The target is 7,8-dihydroneopterin aldolase from Legionellales.

Target sequence: MDTLSIHQLKLMTLIGINPDERINPQMLTMDIVMQYDASHAIHSDDINHAINYANVTSAIEQLTQTTHFNLIEALAERTCELLLTKFPIGSITLTINKQPVDMPNIDHVSIAITRTCSVPIL

Starting binder sequence: PNPHEIKRTKALIAYLEPIVAEGSEDARSFVEQARAGLRSGNGFVRFEAYYRALRFYEDYKRQ

The predicted pose of the binder on its target:
Amino acid sequence: MDTLSIHQLKLMTLIGINPDERINPQMLTMDIVMQYDASHAIHSDDINHAINYANVTSAIEQLTQTTHFNLIEALAERTCELLLTKFPIGSITLTINKQPVDMPNIDHVSIAITRTCSVPIL
Amino acid sequence: PNPHEIKRTKALIAYLEPIVAEGSEDARSFVEQARAGLRSGNGFVRFEAYYRALRFYEDYKRQ
Repeated sequence: MDTLSIHQLKLMTLIGINPDERINPQMLTMDIVMQYDASHAIHSDDINHAINYANVTSAIEQLTQTTHFNLIEALAERTCELLLTKFPIGSITLTINKQPVDMPNIDHVSIAITRTCSVPIL
Repeated sequence: PNPHEIKRTKALIAYLEPIVAEGSEDARSFVEQARAGLRSGNGFVRFEAYYRALRFYEDYKRQ
């Protein structure tokens, strides 16, 4: 298994439970670590056999524009399941970093989750 | 939908079919929605149907 990583993907989305957070988009970042078999991409030098990180970031951006979450945990879970559905990923570890509102003494809070596909391809 | 999405959705449906056969109306509804999602031209409708069915299946397995 090989690793493709996207570091510090910046997203503007509605996130959080406070009333101001429901109407004012906030910047958050994602670190996305994807385990997959890169052997076909390596031997062919062909993007059609690789995970295209531009398509990964586009899928995430579309999710955050279409669906708004209260909790970074929920956003993380939905993002992992979206990516596992659309791309041939064996395992994904996703970290979301959020700067809490009105807490200048904290740089960020984060949630990190790891998911694998629970339904094997037949 | 791309080939990987199709394979994922068909696999989930196949794992739900025994639960449908046991008489679960919830499983039947989720299978129907997942199938409708495969026919949809809207990727978000398709993913939402898939995700709801997946949550049901994972909850069922946990019991």

All structures and outcomes here are computed predictions, untested by experiment.

## Step 1: Leu12Val

With Leu12Val, predicted binding deteriorated sharply versus the starting design. Leu12, in the binder's first helix, had rested against the target's Val119, and the variant could not be placed reliably. Valine is shorter and less suited to helices, so it may have compromised both the contact and its support.

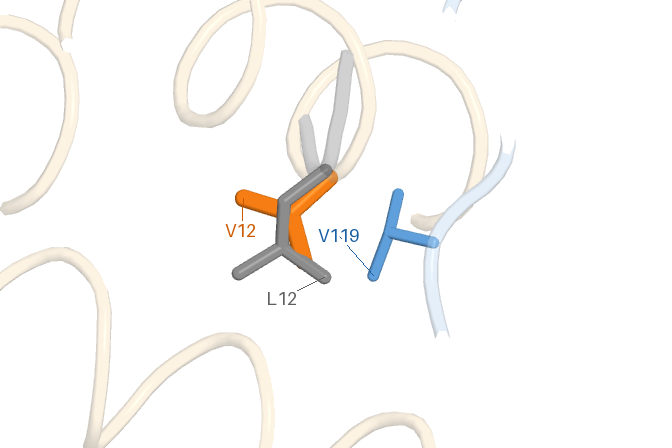
Leu12Val beside target Val119, with the old side chain gray, the new one orange and target residues blue. These views use one predicted model apiece and draw its polar contacts as dashes; only those that persist from model to model count as bonds in the text.

## Step 2: Leu54Ser

The binder carrying Leu54Ser underperformed the current lead, still the starting design, in predicted binding. Leu54, in the third helix, had lain against the target's Glu81, whereas serine made no lasting contact. Small, polar serine probably left this patch less covered, despite new contacts elsewhere with target Leu63 and Leu122.

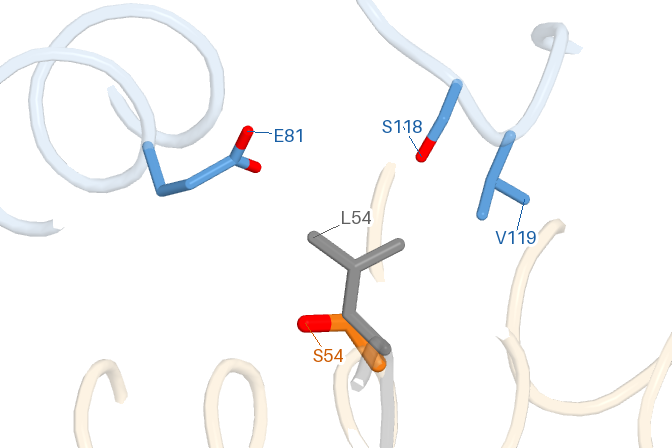
Leu54Ser with target Glu81, Ser118 and Val119.

## Step 3: Arg8Gln/Ala11Ser/Tyr51Thr

Arg8Gln/Ala11Ser/Tyr51Thr undermined the modelled interaction. The binder's Arg8 had hydrogen-bonded to the backbone of target Leu84 and Val119 and touched Thr85, Cys117 and Ile121, but glutamine kept only Ile121. Thr51 merely grazed target Arg78 and Glu81, which tyrosine had covered. Ser11 gained a hydrogen bond to the target's Leu122 backbone. The lost contacts plausibly outweighed this gain, though the step isolated no mutation.

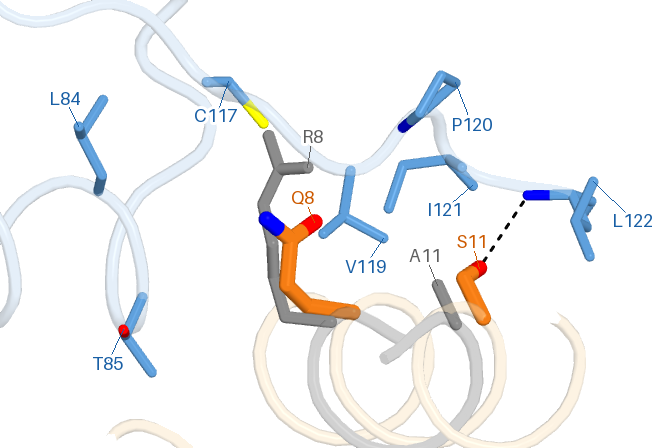
Arg8Gln and Ala11Ser with target Leu84, Thr85, Cys117 and Val119 to Leu122.

## Step 4: Tyr50Arg

Tyr50Arg rendered the binder far less potent in predicted binding. Tyr50, in the third helix, had leaned on the target's Thr85, and with arginine no dependable complex emerged. A flexible, charged chain may be a poor substitute for a ring here, especially near the target's positive Lys86.

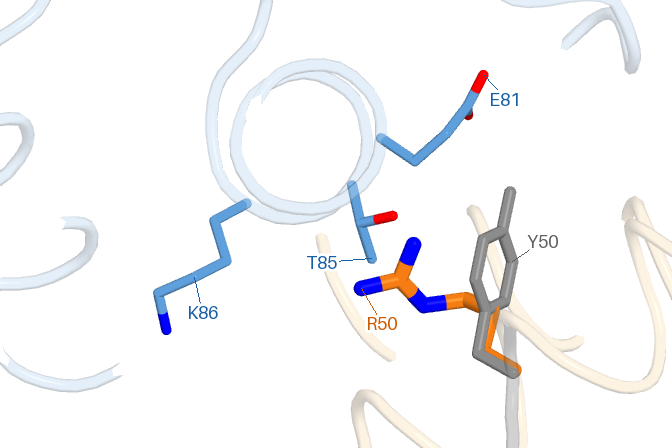
Tyr50Arg laid onto the earlier design's pose, with target Glu81, Thr85 and Lys86.

## Step 5: Ala11Ser

Computationally, the binder carrying Ala11Ser bound more favorably than the current lead and replaced it. Alanine had only brushed the target's C-terminal tail, from Val119 to Leu122. Serine settled against Ile121 and hydrogen-bonded to the Leu122 backbone, suggesting that a small hydroxyl helps secure the tail. The loss in step 3 therefore probably came from its other mutations.

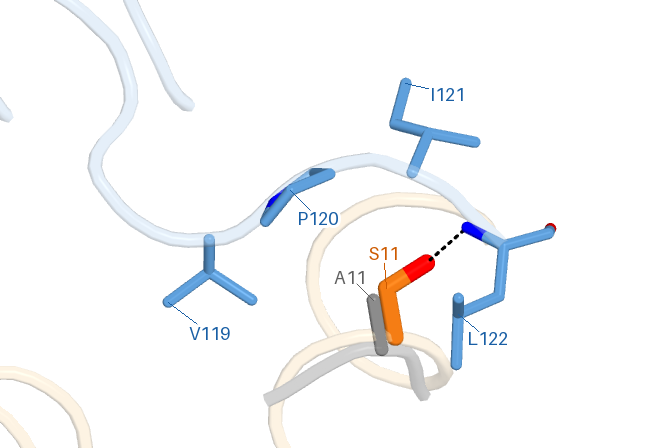
Ala11Ser with target Val119, Pro120, Ile121 and Leu122.

## Step 6: Phe47Ser

Phe47Ser weakened predicted binding. From the binder's third helix, Phe47 had covered Arg78, Glu81, Leu82 and Thr85 on a target helix, while serine scarcely reached Leu82. Even charged residues offer carbon-rich stems for a ring to lie on, and that burial was presumably lost.

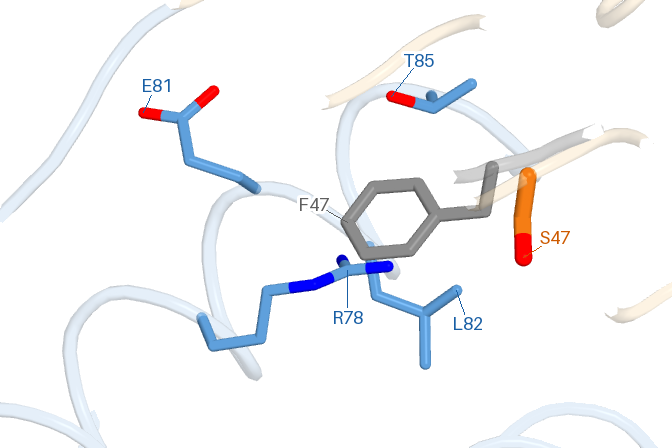
Phe47Ser with target Arg78, Glu81, Leu82 and Thr85.

## Step 7: His4Val

With His4Val, computed binding deteriorated versus the current lead. His4, early in the binder's first helix, had hydrogen-bonded to the backbone of target Leu84 and Phe87 and nestled against Lys86, Phe87 and Pro88. Valine still touched Lys86 and Phe87, but its side chain cannot form hydrogen bonds, a likely reason for the decline.

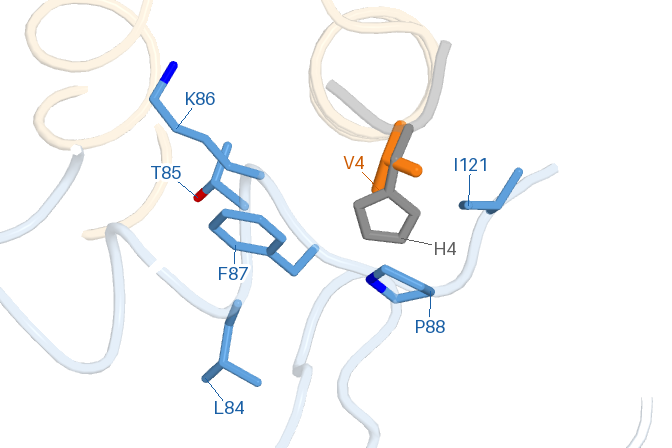
His4Val with target Leu84 to Pro88 and Ile121.

## Step 8: His4Gln/Tyr51Asn/Leu54Arg

The binder carrying His4Gln/Tyr51Asn/Leu54Arg fell far short of the current lead in predicted binding. It had no trustworthy placement, so its contacts were unknown. The mutations removed the binder's backbone-bonding histidine and the tyrosine and leucine lying over target Glu81, and any of these losses could have contributed.

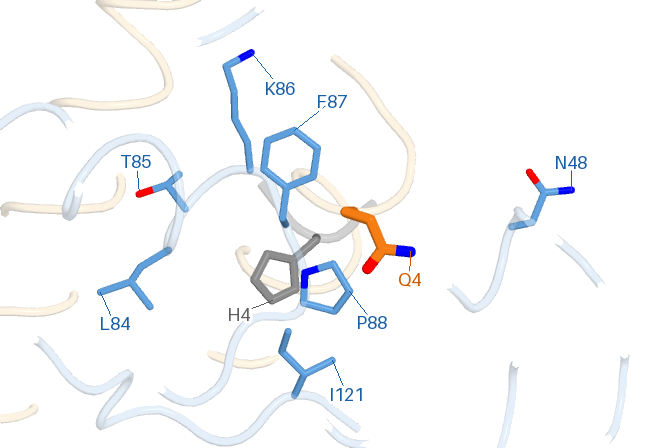
His4Gln with target Asn48, Leu84 to Pro88 and Ile121.

## Step 9: Tyr51Asn

Tyr51Asn severely undermined the predicted interaction, leaving the binder's position uncertain. In the current lead, Tyr51 lay across target Glu77, Arg78 and Glu81 and hydrogen-bonded to Glu77. Asparagine can also form hydrogen bonds, but probably lacked the necessary reach and flat surface. This mutation alone could have accounted for step 8.

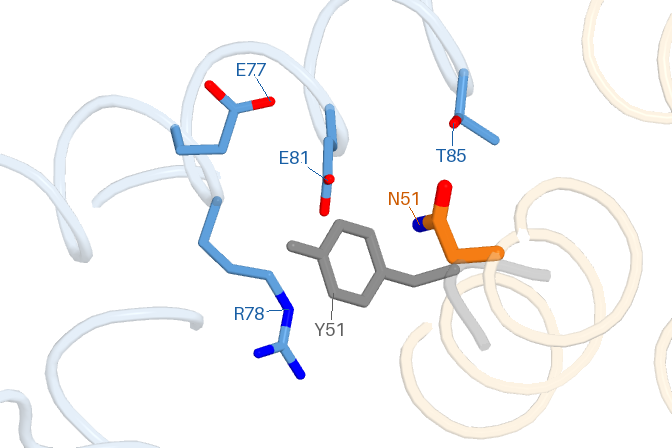
Tyr51Asn with target Glu77, Arg78, Glu81 and Thr85.

## Step 10: Tyr15Phe/Tyr51Arg/Glu58Trp

Tyr15Phe/Tyr51Arg/Glu58Trp made the binder a much poorer predicted partner, with no credible bound arrangement. Binder Tyr15, which had rested on target Val119, Pro120 and Leu122, lost its hydroxyl, and position 51 lost its ring. Bulky tryptophan replaced a glutamate that had hydrogen-bonded to target Ser118, albeit near the like-charged Glu81. The individual effects could not be separated.

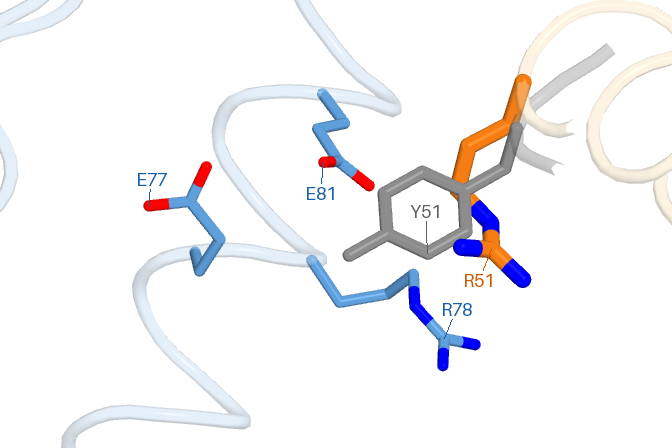
Tyr51Arg with target Glu77, Arg78 and Glu81.

## Step 11: Arg8Glu

In the calculations, the Arg8Glu binder bound far less favorably than the current lead and could not be positioned convincingly. Arg8 had bridged the target's helix and tail through the backbone of Leu84 and Val119. Glutamate is shorter and cannot donate hydrogen bonds to backbone carbonyls, so it presumably broke that bridge.

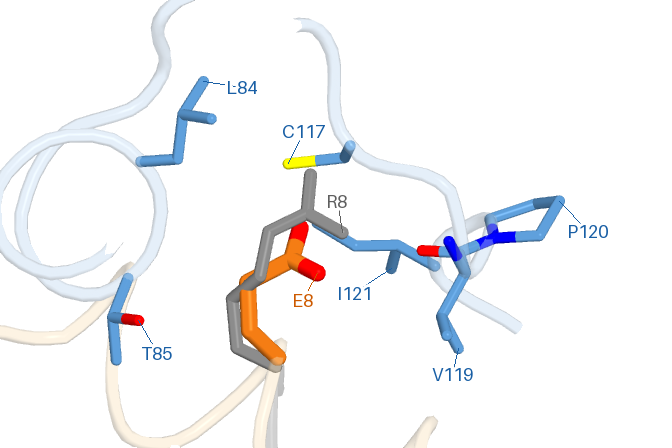
Arg8Glu laid onto the earlier design's pose, with target Leu84, Thr85, Cys117 and Val119 to Ile121.

## Step 12: Phe47Met

Phe47Met greatly weakened modelled binding, and no reliable complex replaced the ring's contacts with target Arg78, Glu81, Leu82 and Thr85. Since methionine is also hydrophobic, the site seemed to need a broad, rigid shape. The contacts did not explain why it fared worse than serine.

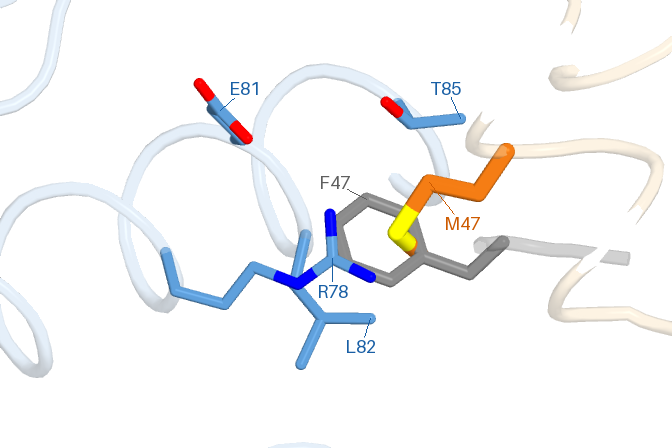
Phe47Met with target Arg78, Glu81, Leu82 and Thr85.

## Step 13: Lys7Arg/Ser11Ala/Phe44Asp

With Lys7Arg/Ser11Ala/Phe44Asp, predicted binding dropped steeply from the current lead. Binder Arg7 kept lysine's contact with target Ile121, but Ala11 gave up the hydrogen bond to Leu122. Asp44 traded phenylalanine's contact with target Thr66 for a hydrogen bond to Gln62, and binder His4 lost its bond to Leu84. Undoing step 5 probably contributed, as may placing a charge at position 44.

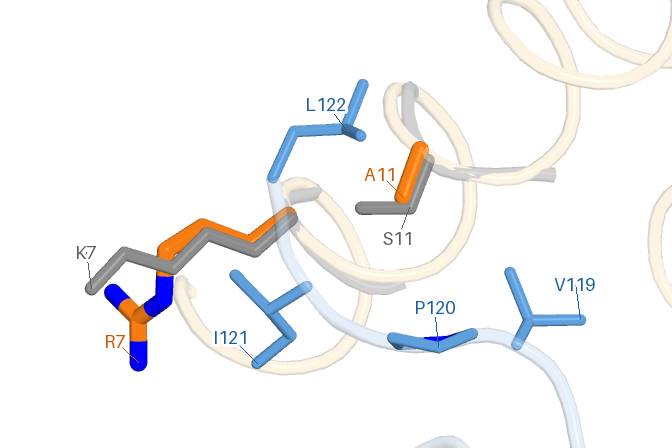
Ser11Ala and Lys7Arg with target Val119 to Leu122.

## Step 14: His4Met/Tyr50Glu/Tyr51Asn

The binder carrying His4Met/Tyr50Glu/Tyr51Asn trailed the current lead by a wide margin in computed binding, with no well-defined placement. Gone were the rings that had met the target's Phe87 loop, Thr85 and the patch around Arg78. Because Tyr51Asn alone had been so damaging, little could be learned about the other mutations.

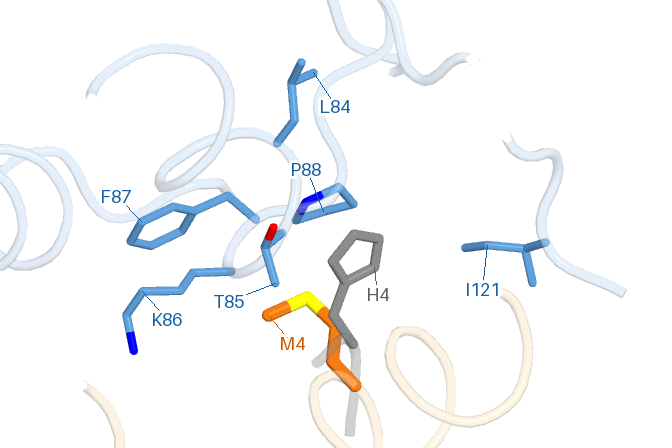
His4Met laid onto the earlier design's pose, with target Leu84 to Pro88 and Ile121.

## Step 15: Phe44Ile

Phe44Ile reinforced the predicted interaction, and this variant became the current lead. Phe44, in the binder's third helix, had contacted target Thr66, while isoleucine also engaged Gln62 and Leu63. A compact, branched hydrophobic group apparently fitted this target helix better. Binder Leu54 lost its contact with Glu81, suggesting that this contact was dispensable and only partly explained step 2.

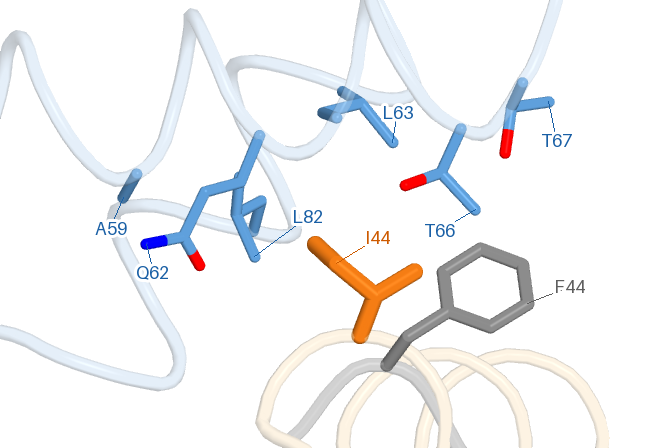
Phe44Ile with target Gln62, Leu63, Thr66 and Leu82.

## Step 16: Lys61Leu

Lys61Leu left the binder about as potent in predicted binding, and the current lead was retained. Lys61, late in the third helix, had only skimmed the target's Ser118, and leucine made no persistent contact. This peripheral position seemed to contribute little.

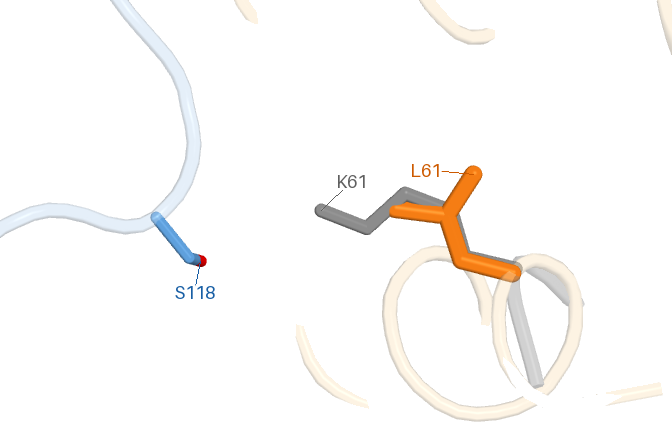
Lys61Leu near target Ser118.

## Step 17: Glu22Ala

Computationally, the Glu22Ala binder bound comparably to the current lead, which stayed in place. Neither side chain at this first-helix position engaged the target consistently, so removing the charge probably cost nothing at the interface.

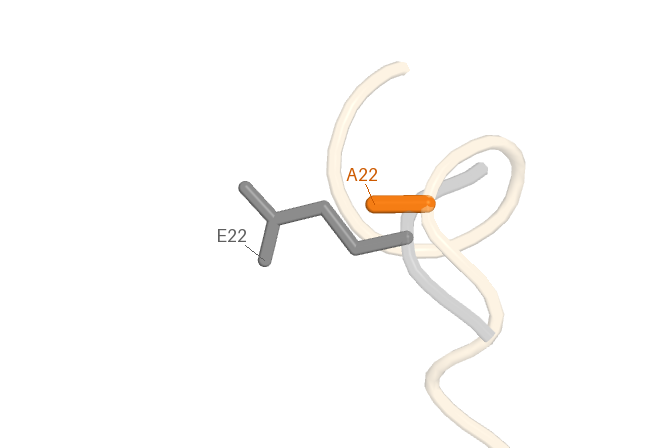
Glu22Ala, with no target residue close enough to be drawn.

## Step 18: Lys10Leu/Gly41Asp/Arg55Lys

Lys10Leu/Gly41Asp/Arg55Lys strengthened predicted binding, and all three mutations were carried forward. Binder positions 10, in the first helix, and 41, in a loop, made no sustained target contact before or after. Lys55 formed a salt bridge with target Glu77 that arginine had not, and binder Glu58 settled against Ser118 while moving nearer the like-charged Glu81. The salt bridge was the most visible explanation, but the mutations were not tried separately.

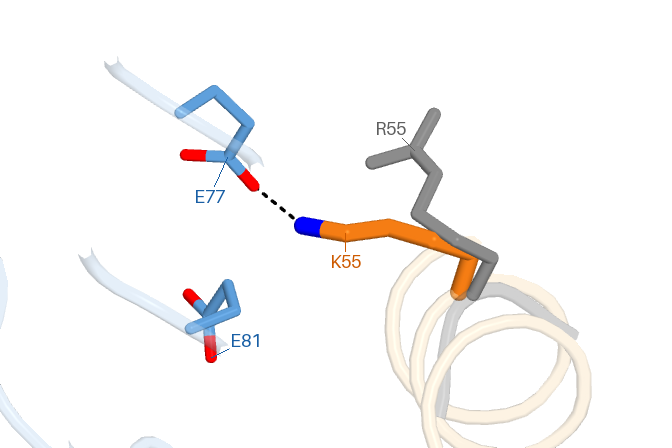
Arg55Lys with target Glu77 and Glu81.

## What the predictions favor

The best design came from step 18 and carried Lys10Leu/Ala11Ser/Gly41Asp/Phe44Ile/Arg55Lys. Its predicted binding far exceeded that of the starting design, and its interface was modelled with confidence.

Final binder sequence: PNPHEIKRTLSLIAYLEPIVAEGSEDARSFVEQARAGLRSDNGIVRFEAYYRALKFYEDYKRQ

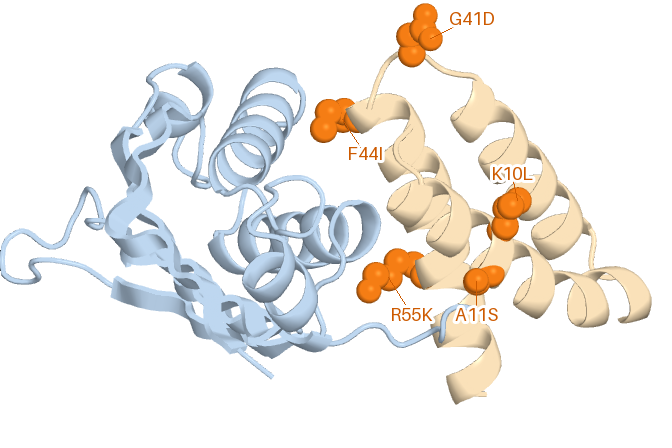
The final complex, with the target pale blue, the binder pale orange and side chains that differ from the start as orange spheres.

On the binder's first helix, the predictions favored hydrogen bonds to the target's backbone: from His4 to Phe87, from the long, positive Arg8 to Val119, and from the small Ser11 to Leu122. Leu12 supplied hydrophobic cover for target Val119, alongside binder Tyr15, which was never changed alone.

On the third helix, they favored aromatic rings at 47, 50 and 51 over the target surface formed by Arg78, Glu81, Leu82 and Thr85. They also preferred a branched hydrophobic residue at 44, facing target Gln62 and Leu63, and leucine over serine at 54. Less certainly, they favored Lys55 opposite target Glu77.

The changes to avoid were replacing those three rings with small or flexible side chains, reversing the charge at 8, shortening Leu12, and removing the hydrogen-bonding groups at 4 and 11. Binder positions 22 and 61 tolerated the mutations tried, with no predicted gain.